Design review: a minibinder against NADPH-dependent 7-cyano-7-deazaguanine reductase

The target was a bacterial NADPH-dependent 7-cyano-7-deazaguanine reductase, an enzyme of queuosine biosynthesis. The site consisted of a β-strand, a neighboring helix and nearby loops. All structures and binding outcomes described here came from computation, and none was measured.

Target sequence: MPTSASDLKNLTKLGSKAAPSRTLEVFPNHAPGKLTVKLECTEFTCRCPLTGQPDYAVIDIYYVPDKFVVESKSLKLYLETFRDSGIFHEHLAVDIAGDFARFVKPLSVDVVVKFNVRGGIAIAAEYHWERAARKK

Starting minibinder, 80 residues: GSRAKAREILARLREADRRARQLAGDGRPVVIYVELKGRRMRFEIFDNPDLSDERRAAVYAYYREMIRLVAELMRELAAQ

Computed backbone of the complex, before any changes:
């Protein structure tokens, strides 16, 4: 039997109310061969750095995992950290790629940020990061 | 006229690019796509993560201006 209702509340709270953080959690890559993973994030939002108004984007992340793959709940929480941040489009692609390099440590990652059309104009920023080759 | 406006926009684009590259130094390329009415323009800007936050923001301020100028140019050309 459960020991108490507080045990269940703690579990529910941890499971359903984990706070967003600028970290990416990973688990081991058990794929037997080389693969490319596509993560399509269709509900991204942040703030315009000039007006403070909400800004919306689709973010595509393509990476070639090495030892780790990103955990999807962690990615969702990570992207939510930008909701109230004023950030330039170009910064976003570079920052996300850098965080993948730091936490996921892939062989490569490409980040494409497509901001919602405004005044008939669509803007996208694309950034590629690749691990330096080991010559040994 | 329209041609004079386009030339003015291009001159401002070249100047903003020049100043941004001076500040960015050995930056890494970020590819920008701007699309209007089925036309697409592609250009590169440069980000240098080794810059202080203030200098990095200054570089991006120039590139944001370039993006707006590209959009203005595309609107000018589409009106012809």

In the starting model, the binder's first strand paired with the target strand, with backbone hydrogen bonds from binder Val31, Tyr33 and Glu35 to target Glu126, Ala124 and Ala122. The binder's second strand and second helix met the target's surface from Phe88 to Asp95, and the far end of that binder helix reached target Ile121. Each design changed binder residues in the reference, meaning the best design so far, and was compared with it.

Design 1. Arg56→Thr and Arg64→Val shortened two side chains on the second helix. Arg56 had lain against target His91 and formed a salt bridge with target Asp95, while Arg64 had touched target Phe88. By the model's reckoning, this variant was a weaker binder than the reference. It could not be placed reliably on the target. Loss of the salt bridge or of the arginines' reach may have been responsible.

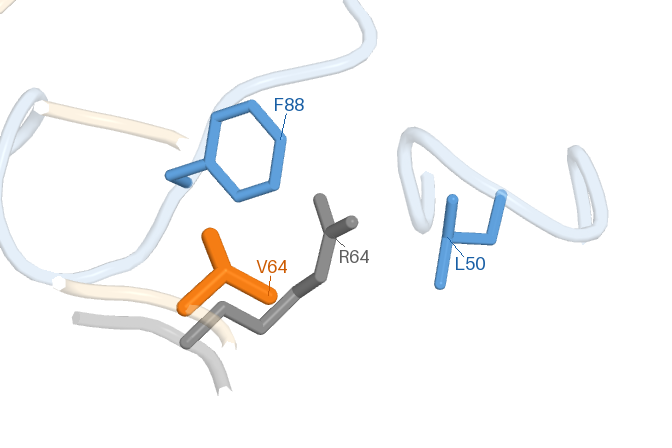
Arg64→Val near target Leu50 and Phe88, with the variant laid onto the earlier design's pose (old side chain gray, new one orange, target residues blue). Each close-up shows one of several predicted models, with close polar atoms joined by dashes; the text goes by what most predictions agree on, which may be fewer bonds.

Design 2. Ile45→Leu altered a second-strand contact with target Glu90, and Tyr60→Glu removed a ring that had rested on target Glu90 and His91. With these changes, predicted binding was essentially untouched, and the reference stayed. Leu45 only grazed target Glu90, and Glu60 still met target His91. Binder Tyr33 lost its hydrogen bond to target Glu126, while binder Arg28 gained one to the backbone of target Glu130, so gains and losses may have balanced.

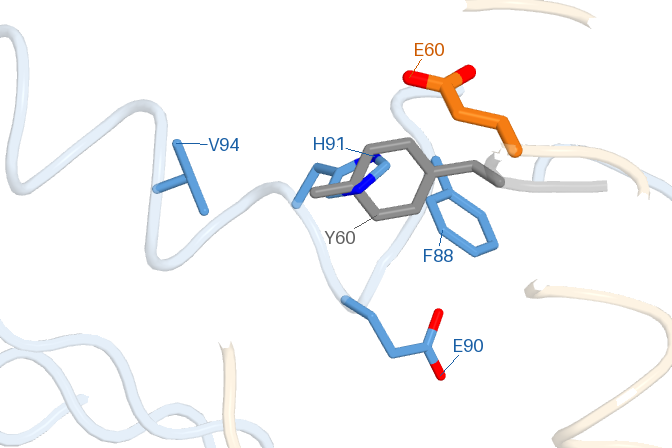
Tyr60→Glu beside target Phe88, Glu90, His91 and Val94.

Design 3. Val30→His replaced a first-strand residue lying against target Tyr127, and Tyr60→Thr shortened the side chain over target Glu90 and His91. This variant was predicted to bind less tightly than the reference. No dependable binding geometry emerged. A polar ring may have suited the valine's place poorly, and threonine, which is short and disfavored in helices, may have added to the cost.

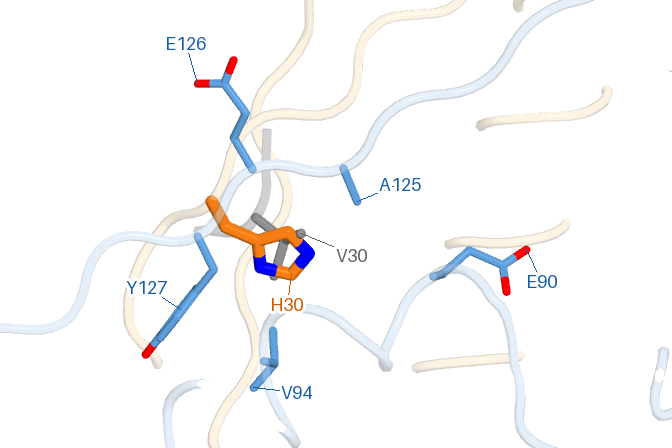
Val30→His near target Val94, Ala125 and Tyr127.

Design 4. Val30→Met lengthened the side chain next to target Tyr127, and Glu35→Arg reversed the charge of a residue whose backbone had bonded to target Ala122. The model rated this variant a weaker binder than the reference and left its position uncertain. Arginine can make the same backbone bond, so methionine's extra length or the new charge seemed the likelier cause.

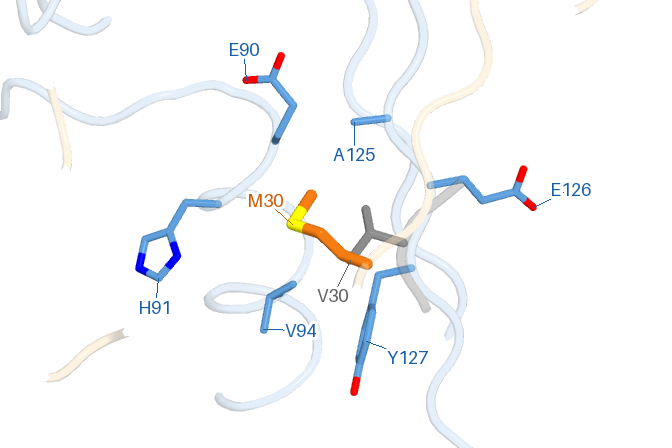
Val30→Met among target Glu90, Val94, Ala125 and Tyr127.

Design 5. Ile32→Arg and Ile45→Lys put positive charges on the two strands. Both isoleucines had contacted target Glu90, and Ile32 had also met target Ala125. The prediction was that binding would be severely compromised. The model found no convincing complex. Although a nearby glutamate could in principle offer a salt bridge, burying long charged groups in place of nonpolar packing probably cost much more than it returned.

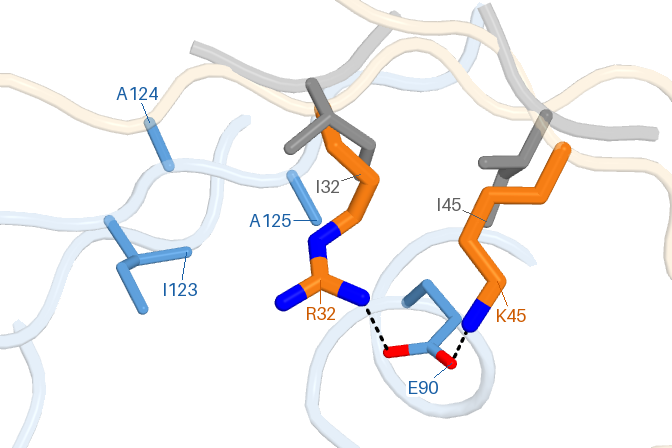
Ile32→Arg and Ile45→Lys near target Glu90, Ile123 and Ala125.

Design 6. Leu36→Ser changed the residue beside target Gly120, and Arg64→Lys the one against target Phe88. This variant was expected to bind about as tightly as the reference and was not carried forward. Ser36 hydrogen-bonded to the backbone of target Gly120, and Lys64 brushed target Leu50. Binder Tyr60 picked up contact with target Phe88, perhaps compensating for the arginine.

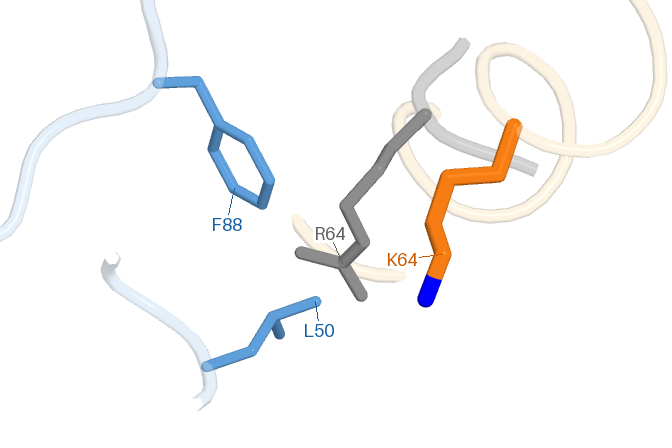
Arg64→Lys with target Leu50 and Phe88.

Design 7. Ile45→Arg added a charge at a contact with target Glu90, while Arg64→Leu removed one beside target Phe88. As modelled, the variant was a weaker binder than the reference. Its contacts could not be assigned with confidence. Together with design 5, this suggested that position 45 disfavored positive charge, although the shorter, neutral residue at 64 could also have mattered.

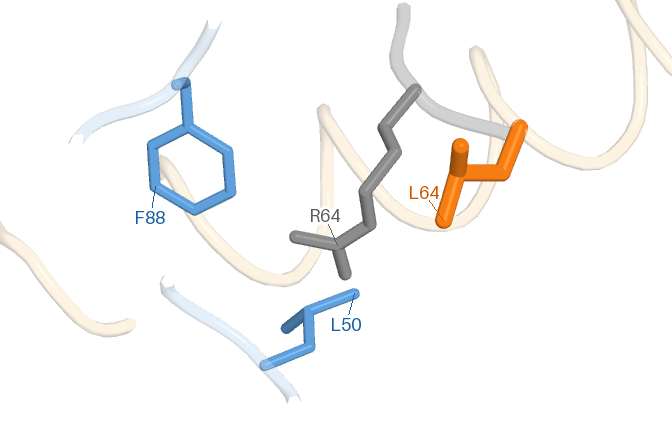
Arg64→Leu beside target Leu50 and Phe88.

Design 8. Asp47→Val replaced a second-strand acid that had rested on target Val94, and Ala57→Glu changed a helix residue with no steady target contact. Predicted binding was greatly improved, and this design became the reference. Val47 nestled against target Glu90, His91 and Val94, whereas Glu57 made no consistent contact. Binder Val30 also gained target Ala125, and binder Tyr60 gained target Phe88. A nonpolar, strand-favoring valine plausibly suited this patch better than a carboxylate, but the two changes were not tested apart.

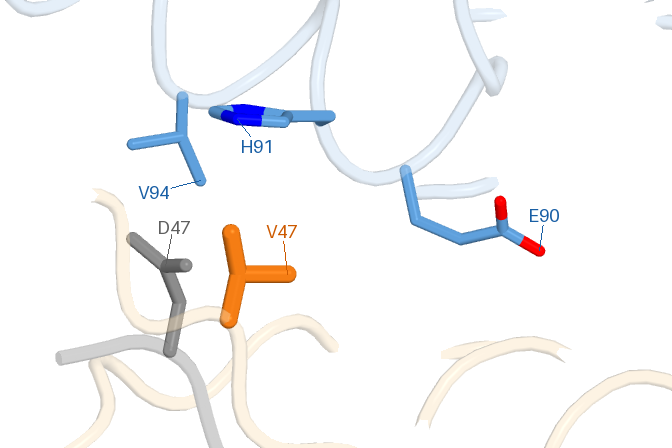
Asp47→Val with target Glu90, His91 and Val94.

Design 9. Val30→Pro and Val31→Thr altered neighbors on the first strand. Val30 had touched target Glu90, Ala125 and Tyr127, and the backbone of Val31 had paired with target Glu126. The variant was computed to bind far less tightly than the reference. It had no trustworthy placement. Proline lacks an amide hydrogen and restricts the backbone, so it may have distorted the pairing strand.

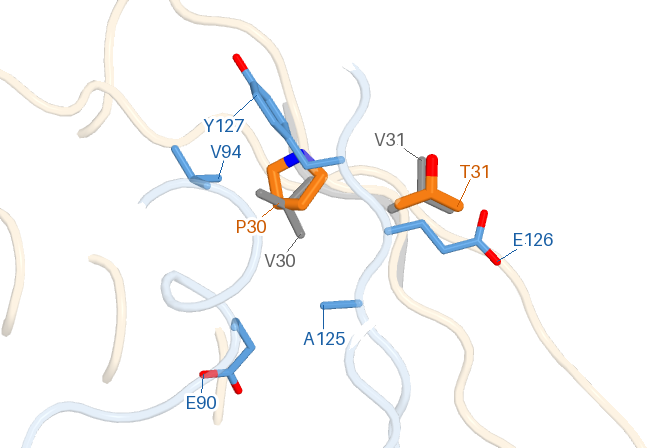
Val30→Pro and Val31→Thr near target Ala125, Glu126 and Tyr127.

Design 10. Asp53→Glu and Ala61→Arg lengthened two helix residues, neither of which had steadily touched the target. By the model's estimate, the variant was about as good a binder as the reference, which was retained. Glu53 still had no steady contact, while binder Arg61, Glu57 and Tyr60 reached target Leu50. Binder Arg64 lost that leucine and binder Tyr33 lost its packing with target Ala124, so contact seemed mainly to have been redistributed.

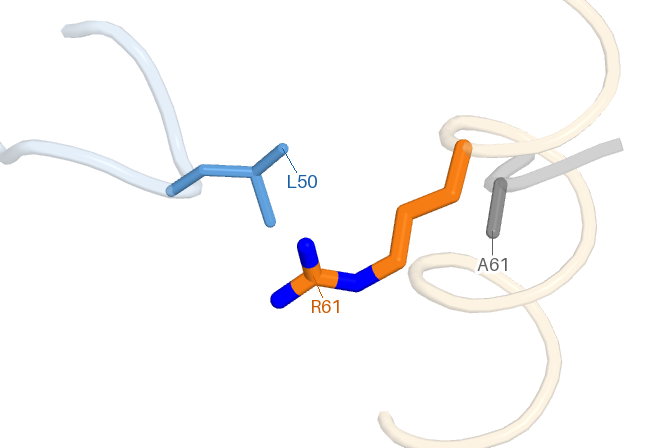
Ala61→Arg beside target Leu50.

Design 11. Tyr63→His changed a helix residue without a regular target partner, and Ala71→Ile enlarged one that had touched target Ile121. In the model, binding was improved, and both changes entered the reference. His63 hydrogen-bonded to target His91, and Ile71 stayed against target Ile121. Binder Val47 traded target Glu90 for target Tyr127, while binder Ile67 gained that glutamate. The new hydrogen bond, the larger nonpolar surface or both could have supplied the gain.

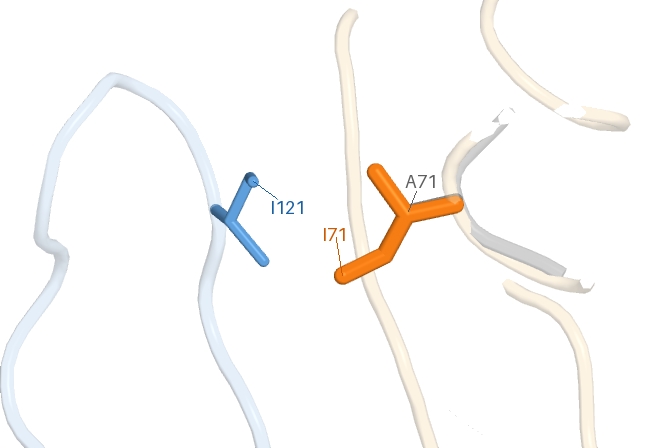
Ala71→Ile beside target Ile121, with the old binder laid onto the new pose.

Design 12. Ile67→Val trimmed the side chain against target Glu90, and Ile71→Lys placed a charge next to target Ile121. This variant was predicted to bind about as tightly as the reference, and neither change was kept. Val67 contacted target Phe88 and Glu90, and Lys71 lay along target Ile121 and Ile123. Lysine's hydrocarbon stem may have stood in for isoleucine while its charged tip stayed in water.

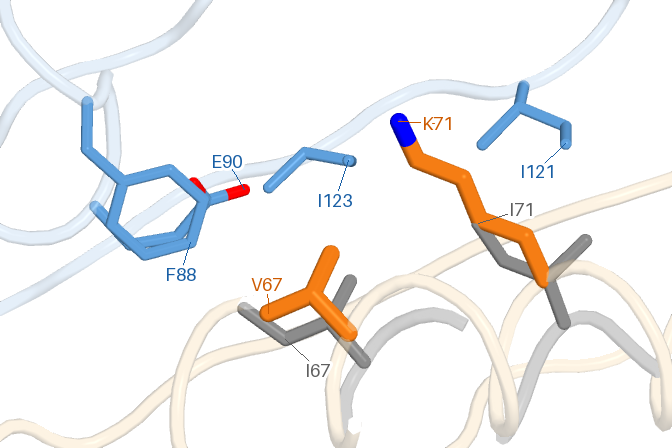
Ile67→Val and Ile71→Lys with target Phe88, Glu90, Ile121 and Ile123.

Design 13. Val34→Leu enlarged a strand residue that had only skimmed target Ile121, Ala122 and Ile123, and Tyr60→Asn removed the ring against target His91. The model judged the variant a weaker binder than the reference. Leu34 met target Ile123, and Asn60 touched target Phe88 and hydrogen-bonded to target His91. However, binder His63 lost its own bond to that histidine, and binder Ile32 lost target Glu90. The new contacts may have displaced more useful ones.

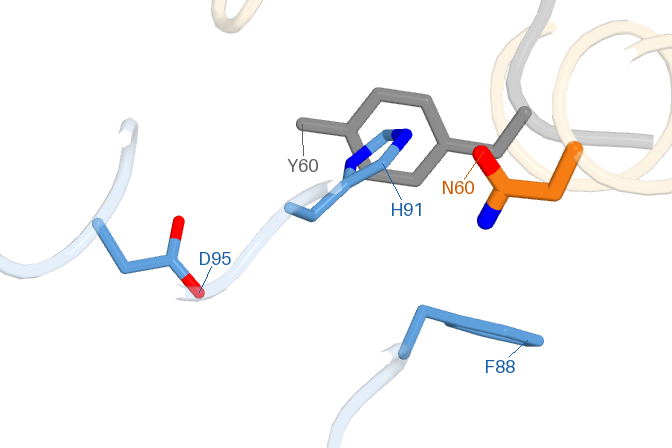
Tyr60→Asn near target Phe88, His91 and Asp95.

Design 14. Val30→His and Arg64→Met replaced the residues against target Tyr127 and Phe88, respectively. With this pair, binding was expected to be badly compromised. The model settled on no reliable arrangement. Histidine at 30 and an uncharged residue at 64 had each appeared in earlier setbacks, so either could have contributed.

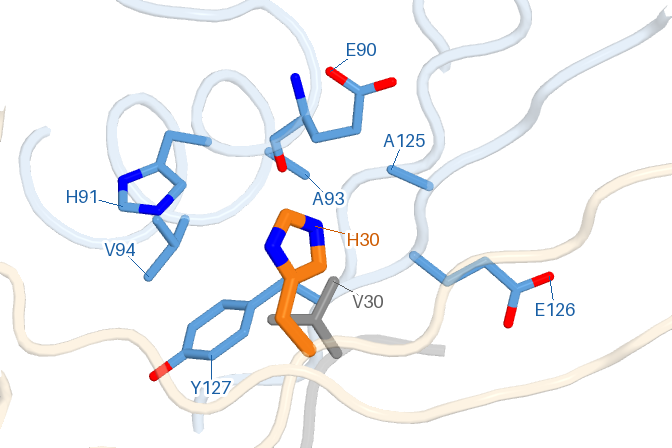
Val30→His among target Glu90, Ala93, Val94 and Tyr127.

Design 15. Val30→Phe introduced a large ring beside target Tyr127, and Ile67→Val shortened the residue on target Glu90. The variant was modelled as binding far less tightly than the reference. Phe30 touched target Glu90, His91, Ala93, Val94 and Ala125 through Tyr127, yet binder Ile32 lost target Ala125, and Val67 made only glancing contacts. Since Val67 had been tolerated in design 12, the likelier explanation was that the ring crowded the space between the target's helix and strand.

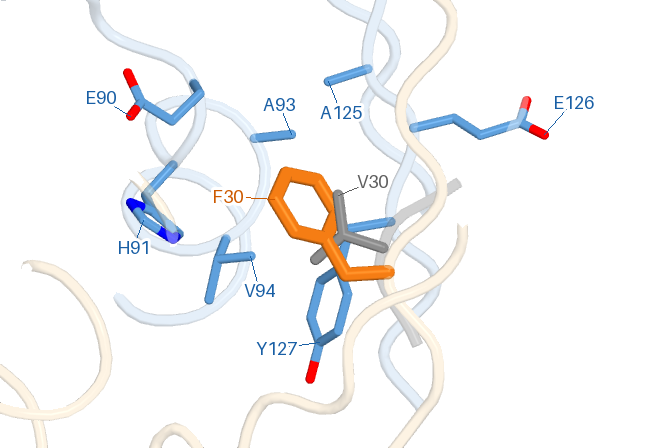
Val30→Phe among target Glu90, His91, Val94, Ala125 and Tyr127.

Design 16. Val31→Thr changed the residue whose backbone paired with target Glu126, and Ala61→Arg extended one without steady contact. Computed binding was improved, and this design became the reference. Thr31 kept the backbone pairing, and Arg61 just reached target Leu50. Binder Tyr33 regained its hydrogen bond to target Glu126, and binder Val30 and Val47 gained target Ala125 and His91, respectively. Threonine, polar but still strand-favoring, may have helped seat the strand. Neither change was isolated, although Arg61 had come without a net gain in design 10.

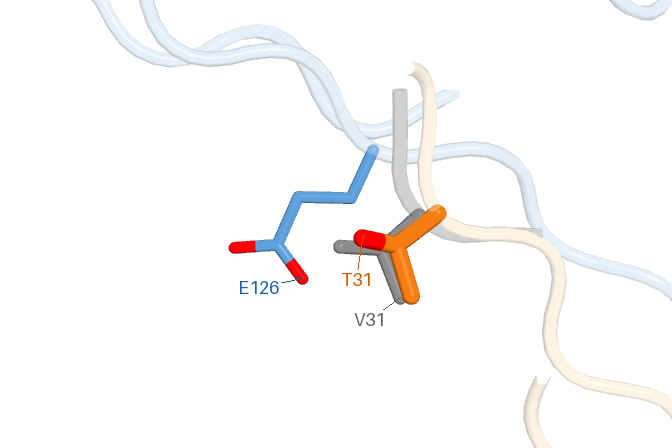
Val31→Thr beside target Glu126.

Design 17. Val30→Pro replaced the contact with target Ala125 and Tyr127, and Val47→Asp restored the original acid where valine had met target His91 and Val94. By the model's reckoning, this was a far weaker binder than the reference. Its position on the target was unresolved. The result was consistent with designs 8 and 9, since proline could disturb the strand and aspartate gave up a nonpolar contact.

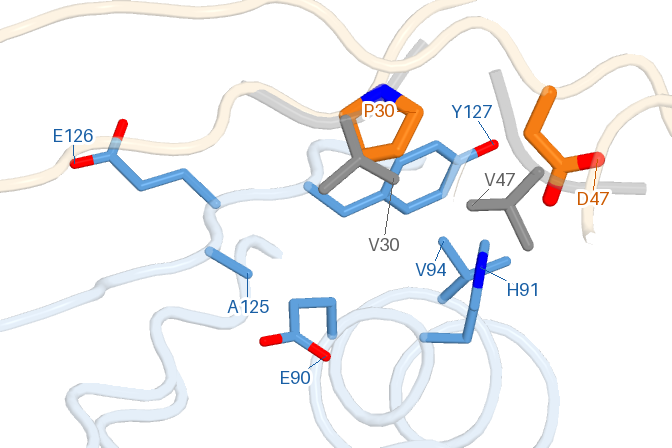
Val30→Pro and Val47→Asp near target His91, Val94, Ala125 and Tyr127.

Design 18. Val30→Ala shrank the side chain on target Ala125 and Tyr127, and Lys37→Gln neutralized a loop residue that had grazed target Gly120. Binding was predicted to be compromised, and the reference stood. Ala30 kept target Tyr127 but not Ala125, and Gln37 remained at the margin. Binder Val47, Pro49 and Arg56 lost target His91, Val94 and Phe88, respectively, though other contacts formed. Alanine may have been too small to fill the valine's place.

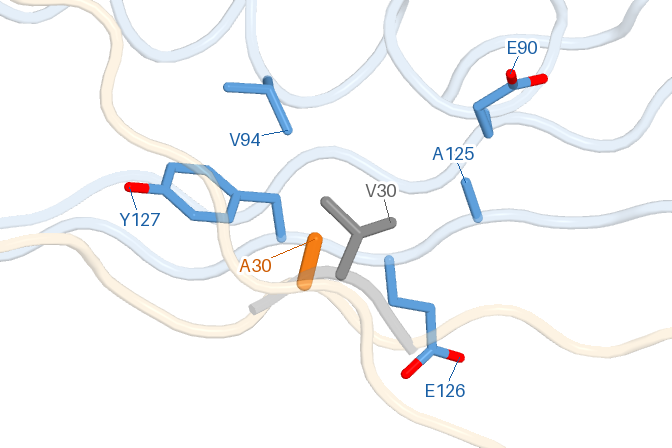
Val30→Ala near target Val94, Ala125 and Tyr127.

Design 16 was the best overall, with a confidently modelled interface and far better predicted binding than the start. It carried Val31→Thr, Asp47→Val, Ala57→Glu, Ala61→Arg, Tyr63→His and Ala71→Ile.

Final sequence: GSRAKAREILARLREADRRARQLAGDGRPVTIYVELKGRRMRFEIFVNPDLSDERREAVYRYHREMIRLVIELMRELAAQ

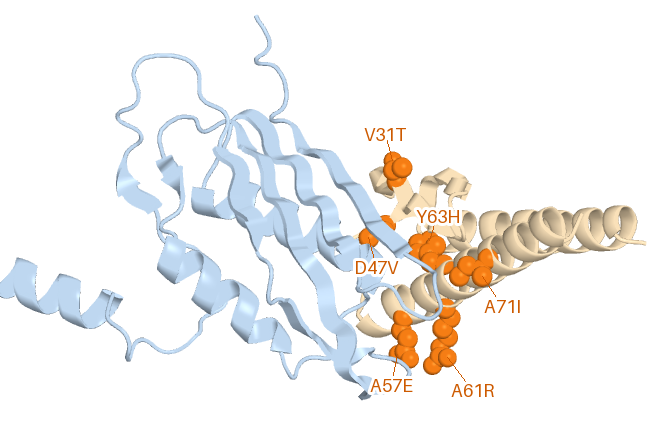
The whole final complex, with the target pale blue, the binder pale orange and the side chains that differ from the start as orange spheres.

The predictions favored a binder strand paired with target Glu126, Ala124 and Ala122 through the backbones of positions 31, 33 and 35, with threonine fitting well at 31. Beside that pairing they favored compact nonpolar side chains: valine at 30 against target Ala125 and Tyr127, isoleucine at 32, isoleucine or leucine at 45, and valine at 47 against target His91 and Val94. On the binder's helix, the preferred design set Tyr60 and a hydrogen-bonding His63 against target His91, Glu57 against target Leu50 and Phe88, and Ile67 against target Glu90. Binder Arg56 and Arg64 formed salt bridges with target Asp95 and Glu90, and position 71 offered hydrocarbon surface to target Ile121, a role lysine also seemed able to fill.

Because changes came in pairs, the cautions remained inferences. The predictions disfavored every design that replaced binder Val30, whether with a larger, smaller or backbone-restricting residue. They also went against designs with positive charge at 32 or 45, aspartate at 47, threonine or asparagine at 60, or an uncharged side chain at 64.